# Substitutions in a nanobody against a Haloferacaceae acetyltransferase

A proline on a beta strand marks this binding site, which also takes in helices and loops studded with acidic side chains. The target is an acetyltransferase (GNAT) domain-containing protein from Haloferacaceae, and the binder is a nanobody.

Target sequence: MGTSHDADVRPATGGDLVAVMRLLDAAVLEADAAVVSDRIDEGAVLVADGDGRVVGALVLDADADTAHVDAVAVQTERRGRGIGSALVEAAAASVDGDLTAEFDERVRPFYESLGFDVSAADENSENSDRTRLRGRLRGSR

Starting nanobody: QVQLVESGGGLVQVGGSLRLSCVVSGSGFSFLLIGWYRQAPGKRREMVADIYWNGLAKYAGSVKGRFTISRDNAKKTSYLQMNNVKPEDTGVYYCRLRRKESYWGQGTQVTVSS

In silico complex, binder last:
Amino acid sequence: MGTSHDADVRPATGGDLVAVMRLLDAAVLEADAAVVSDRIDEGAVLVADGDGRVVGALVLDADADTAHVDAVAVQTERRGRGIGSALVEAAAASVDGDLTAEFDERVRPFYESLGFDVSAADENSENSDRTRLRGRLRGSR
Amino acid sequence: QVQLVESGGGLVQVGGSLRLSCVVSGSGFSFLLIGWYRQAPGKRREMVADIYWNGLAKYAGSVKGRFTISRDNAKKTSYLQMNNVKPEDTGVYYCRLRRKESYWGQGTQVTVSS
């Protein structure tokens, strides 16, 4: 199915912060280490652990019934092995409500394959990015 | 909005066992990381155990091997099983739901007597 056999998904702990930040930086994702550290302390960061190494990460904003995926990053040489899917699936299973994400059109097929309903984003925060999209995955009710 | 209610405290003999419960109720919260803390008379509140959404648990060194934290996600409940209790385990036990704003319960008293 889409689950990777190379990595296990687990919550991040404080010892994972540096590895998570490296993944986000390598994916050219803007991330504040203090914010990510706070999310780790909330249990809102998931990591993919491949043989004792953090090879993927997902950062949640779980402020309400609806959780938002702030970032998903997978180590470049590990992409295409279902790690991103495993992270998102674990995030969906970890929350009771809907899961949302914002992304550009290049990753739309990824989110659609996971069952997200995709629409135009409410706000275009990246200037001139007319392909910014929002996905919503309904939680079990 | 979010309320945490501890229960199960009481008097327990040294070497005995006691099980605490923490029920989280309300709306607009995620039940991702919940923990137990305790405060002895004249001391600061200290971490006892944490448990993540997937069941991964962490313990303070002073209780490791004697206490077990667990959770029931459907009931939004955490349990703390206290075995082989010692006099130093006496205190008020609080549960804590971690999110942007931490939520605490009112506490339940545990008193260990010989």

Every structure and binding outcome here is a prediction, with no measurement behind it. Numbering is sequential along each chain and follows no antibody scheme. Target residues are always labelled as such, and the template is the best design so far.

At the start, Y52, W53, N54 and L56 of CDR2 gather around target P11, while L32 and L33 of CDR1 cover target E42 to A44. In CDR3, R98, R99 and K100 face target D41, E42 and D63, and framework K76 pairs with target D96.

1. The binder with L33->F/K58->E/K100->R should bind about as avidly as the template, which stays. F33 extends the leucine's packing to target D41, while E58 in CDR2 largely lets go of target T13. R100 forms salt bridges with target E42, D61 and D63 but approaches the like charge of target R39. Gains and costs may cancel.

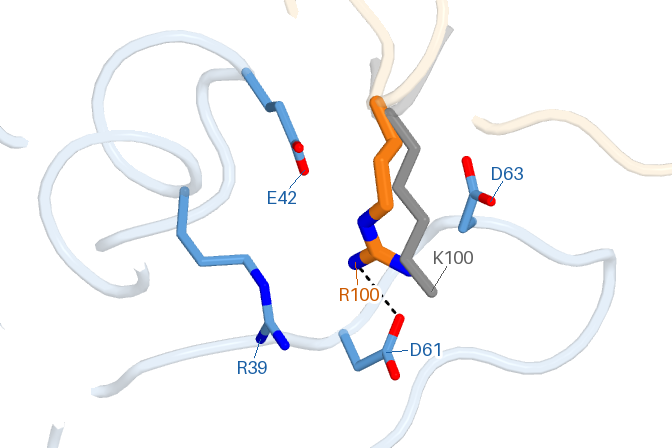
K100->R with target R39, E42, D61 and D63, showing the old side chain in gray, the new one in orange and target residues in blue. In every panel, a dashed line is a polar contact in that particular model; a bond that most other predictions lack is treated as absent in the text.

2. For R99->K/K100->Y, predicted affinity falls sharply. Both original residues form salt bridges with target D63, but the variant cannot be placed reliably, so its contacts are unknown. Removing a positive charge beside an acidic loop is a plausible cost, though neither substitution is isolated.

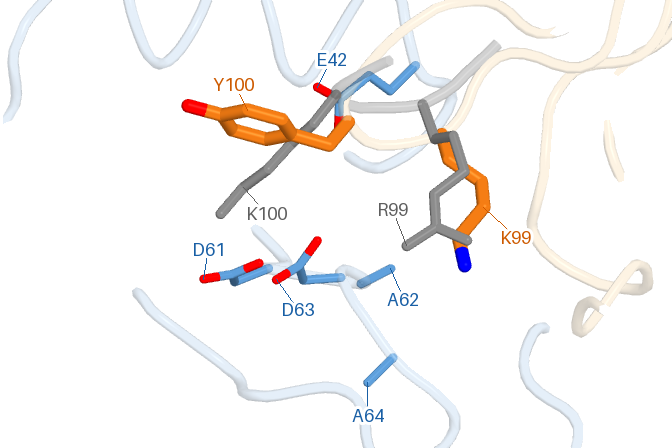
R99->K/K100->Y laid onto the template's pose, with target E42 and D61 to A64.

3. When it comes to F29->V, predicted binding gets better. This CDR1 position only grazes the target, at D65 before and D96 after, so its own contacts do not explain the gain. Elsewhere, K100 gains a backbone hydrogen bond to target D63 and K58 eases off target T13. The smaller side chain may let the loops settle differently. This variant becomes the template.

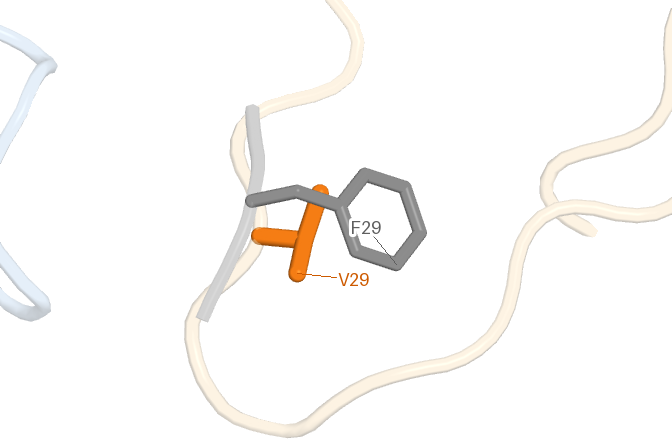
F29->V, with no target residue near enough to be drawn.

4. Y52->Q on the binder sends predicted binding far below the template's. The tyrosine lies against target P11 and G43, whereas the glutamine variant finds no dependable pose. Proline and glycine offer surfaces that suit a flat aromatic ring, and a flexible polar amide probably cannot cover them as well.

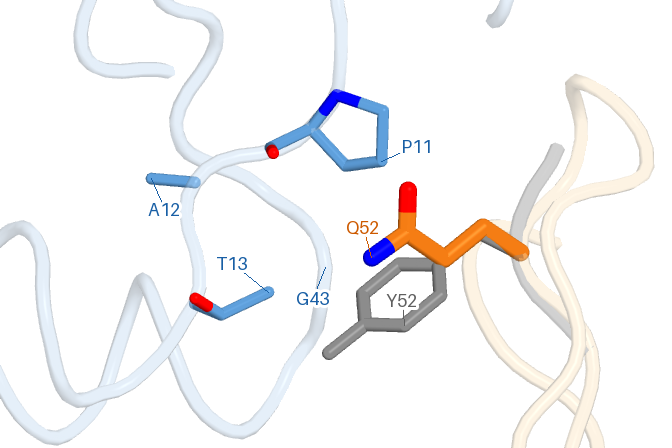
Y52->Q laid onto the template's pose, with target P11, A12, T13 and G43.

5. The modelled grip of the S30->F/W53->F variant loosens. S30 in CDR1 rests on target V95, while F30 merely brushes target D96. F53 keeps the tryptophan's contacts with target P11, L46 and S94 but loses target R10, and CDR3 gives up some hold on target D63. Either the added bulk at 30 or the smaller ring at 53 could be responsible.

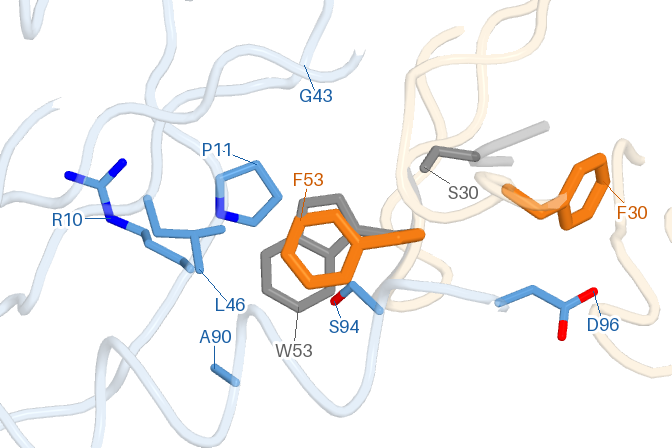
S30->F/W53->F with target R10, P11, L46, S94 and D96.

6. The binder with G28->L/L32->Q should bind far less avidly than the template. L28 in CDR1, like the glycine, hardly reaches the target. Q32 hydrogen-bonds to target S94 but surrenders the leucine's packing against target A44. Although V29 and R98 gain contacts, W53 leaves target P11 and R99 leaves target D63. The new hydrogen bonds apparently do not repay these losses.

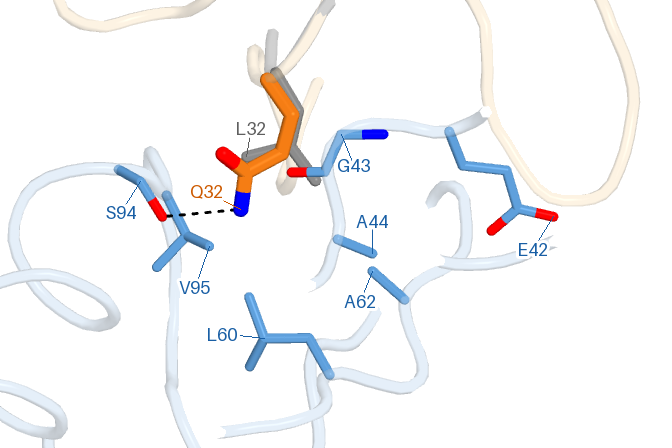
L32->Q with target G43, A44, S94 and their neighbours.

7. For L33->Y, predicted affinity goes down. The tyrosine keeps the leucine's contacts with target E42 and G43 and adds target D41, yet R99 and K100 each lose a hydrogen bond to target D63. Phenylalanine is tolerated in variant 1, so the hydroxyl may be at fault, or the other differences in that variant may mask a cost of the ring.

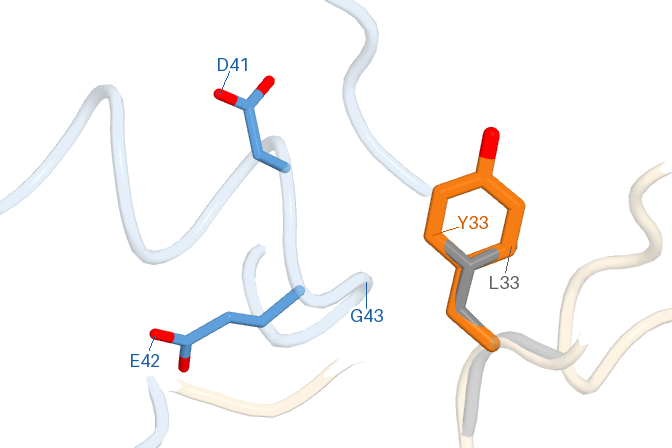
L33->Y with target D41, E42 and G43.

8. When it comes to S30->D/K58->G, predicted binding gets much worse. In the template, S30 touches target V95 and K58 only skims target T13; the variant has no trustworthy placement. Adding an acid and removing a base makes the binder more negative, which probably suits this acidic surface poorly.

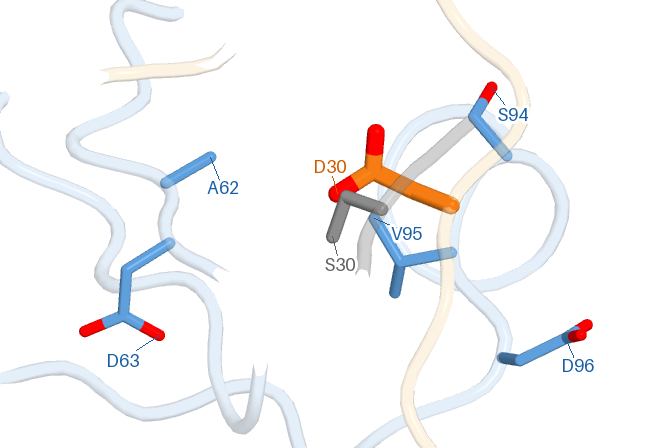
S30->D with target A62, D63, S94, V95 and D96.

9. W53->S on the binder brings a steep drop in predicted binding. The tryptophan spans target R10, P11, L46 and S94, and with serine no convincing complex emerges. This lone substitution suggests that the broad ring is an anchor, bridging strand and helix in a way a small polar side chain cannot.

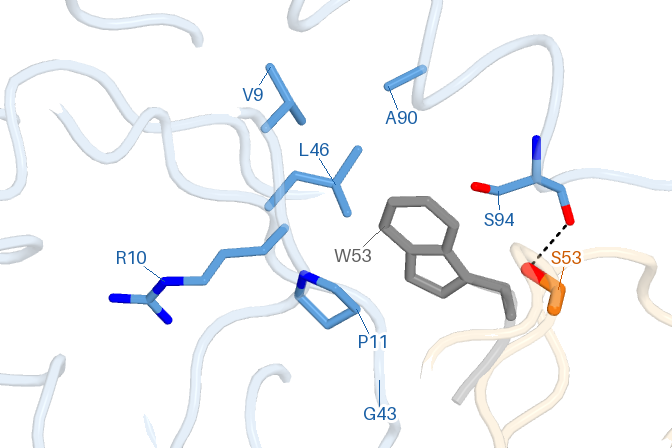
W53->S with target R10, P11, L46, A90 and S94.

10. The modelled grip of the G28->S/V29->F/L33->I variant loosens greatly. G28 and V29 make only glancing contacts in the template, while L33 sits on target E42 and G43. The variant's pose is too uncertain to compare. Restoring F29 undoes an earlier gain, and beta-branched isoleucine may fit differently from leucine, but the three effects cannot be separated.

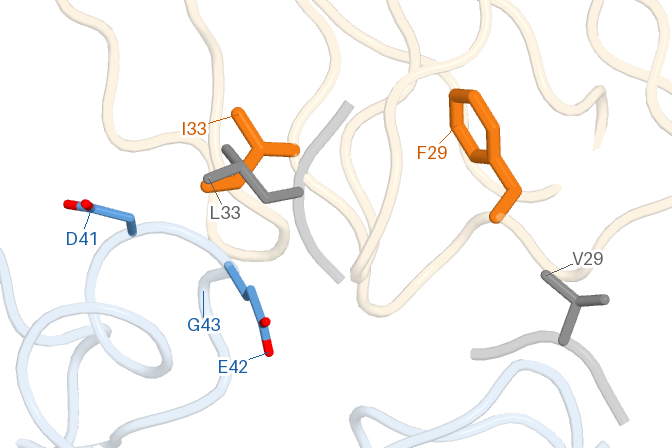
V29->F/L33->I with target D41, E42 and G43.

11. The binder with N54->S/K58->E/R98->K should bind about as avidly as the template, which is kept. S54 still meets target P11, and position 58 remains at the fringe. K98 trades a hydrogen bond to the backbone of target D41 for a salt bridge with its side chain, while K100 loses a hydrogen bond to target E42. These positions seem fairly permissive.

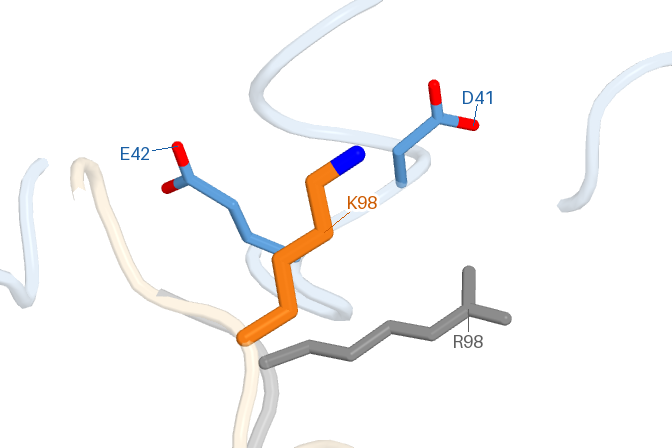
R98->K with target D41 and E42.

12. For S30->D/W53->Y/R99->N, predicted affinity is far lower. The replaced residues touch three regions of the target: V95, the P11 patch, and A62 with D63. No reliable pose shows what survives. Both variants carrying D30 fare badly, as does each reduction of W53 to some degree, so several causes are plausible.

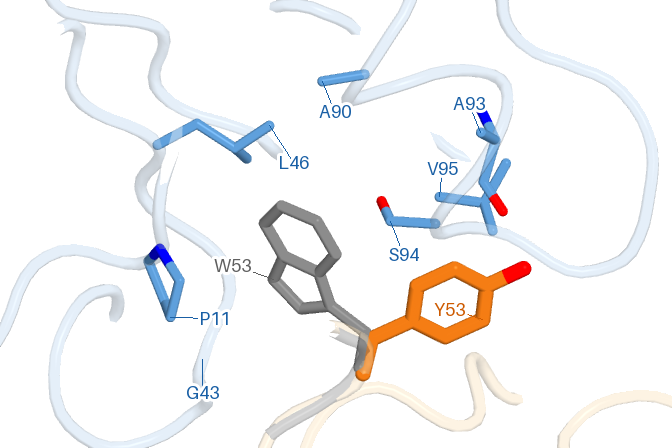
W53->Y laid onto the template's pose, with target P11, G43, L46 and S94.

13. When it comes to L33->S/R99->K, predicted binding gets far worse, and the pose is unresolved. Serine is probably too small to replace the leucine over target E42 and G43. Lysine keeps the charge at 99 but may not reproduce the arginine's fit along the backbone of target A62 and D63.

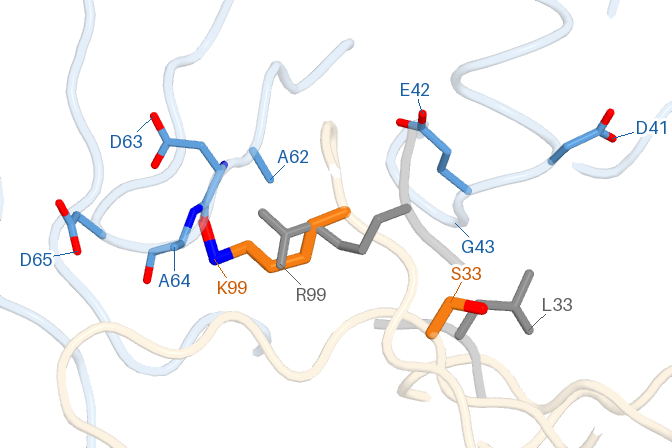
L33->S/R99->K with target D41 to G43 and A62 to D65.

14. R99->M/K100->R on the binder lifts predicted binding above the template's. M99 drops the arginine's hydrogen bonds but still lies against target D63, suggesting that this position can do without a charge. R100 keeps its backbone hydrogen bond to target D63, loses the one to target E42, and gains a salt bridge with target D61, which may outweigh its closeness to target R39. Both substitutions enter the template.

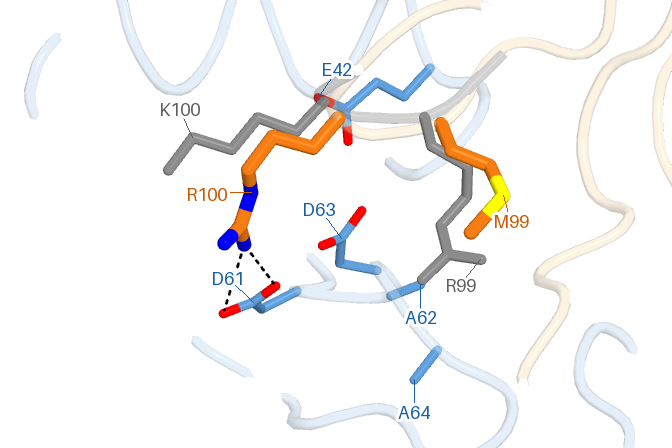
R99->M/K100->R with target E42 and D61 to A64.

15. The modelled grip of the V29->F/S30->F/L33->R variant loosens markedly. Position 29 has no stable contact before or after. F30 exchanges a hydrogen bond to the backbone of target A62 for broad packing, and R33 bonds to the backbone of target D41 but leaves target G43. The binder shifts, and R100 loses its hydrogen bond to target D63. The larger side chains may win their contacts by displacing a better fit.

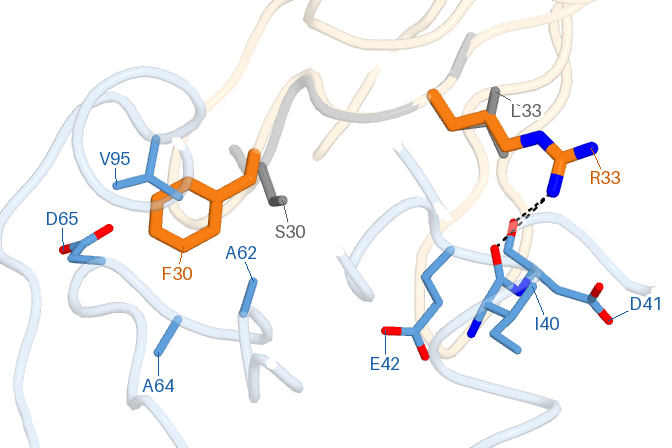
S30->F/L33->R with target D41, E42, A62, D65 and V95.

16. The binder with G28->S/R98->H/R100->K should bind far more avidly than the template. Where G28 scarcely meets the target, S28 hydrogen-bonds to target D65 and the backbone of target A64, and S27 and V29 join it on that loop. H98 trades a hydrogen bond to target D41 for packing against target E42. K100 leaves target D63, keeps the salt bridge with target D61, and rests against target R39 and E42. The closer CDR1 pairing is an attractive explanation, although no substitution is isolated and S28 does not rescue variant 10. All three are carried forward.

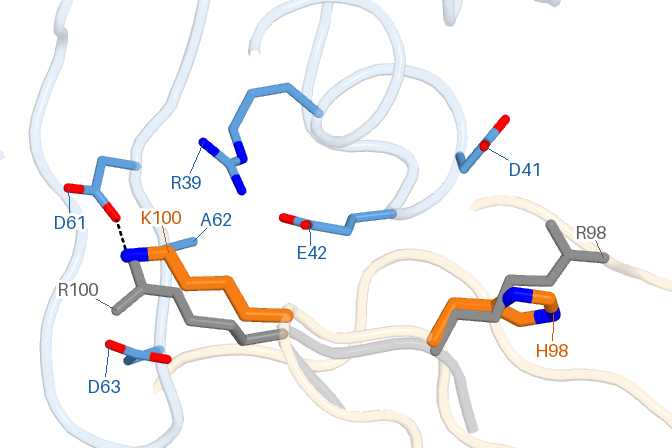
R98->H/R100->K with target R39, D41, E42, D61 and D63.

17. For S27->D, predicted affinity drops steeply. S27 nestles against target A64, whereas D27 only skirts target D65. S28 loses a hydrogen bond to target A64, V29 lifts off target D65 and T66, and K100 nears the like charge of target R39. Repulsion between the aspartate and the acidic loop probably peels CDR1 away, and the template stands.

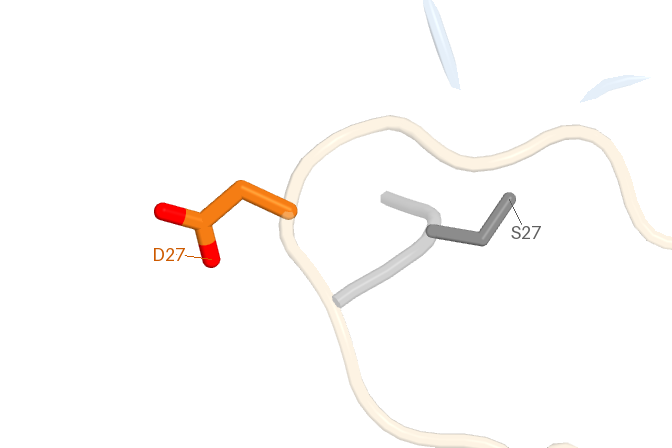
S27->D with the old binder laid onto the new pose and no target residue near enough to be drawn.

The best design overall is variant 16, which differs from the start by G28->S/F29->V/R98->H/R99->M. It is predicted to bind far better than the starting nanobody, and its interface is modelled with confidence.

Final nanobody: QVQLVESGGGLVQVGGSLRLSCVVSGSSVSFLLIGWYRQAPGKRREMVADIYWNGLAKYAGSVKGRFTISRDNAKKTSYLQMNNVKPEDTGVYYCRLHMKESYWGQGTQVTVSS

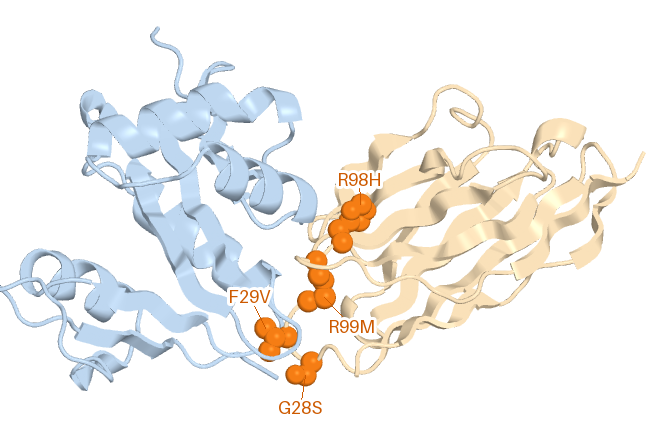
The final complex, with the target in pale blue, the binder in pale orange and the side chains that differ from the start as orange spheres.

The predictions favor a core of aromatic and aliphatic side chains: Y52 and W53 around target P11, and leucines at 32 and 33 over target E42 to A44. They also favor small, uncharged residues from 27 to 30, where S28 and V29 pair backbone to backbone with target A64. In CDR3, the preferred combination has H98 and M99 packing against the target and a positive residue at 100 reaching target D61. Framework K76 retains its salt bridge with target D96 but is untested, while positions 54 and 58 appear more forgiving.

The clearest things to avoid, each seen in a lone substitution, are glutamine at 52, serine at 53, tyrosine at 33, phenylalanine at 29 and aspartate at 27. Combined substitutions also caution against a smaller ring at 53, polar residues at 32 or 33, and acid or bulk at 30. Against this target, a new contact seems most useful when the rest of the interface stays seated.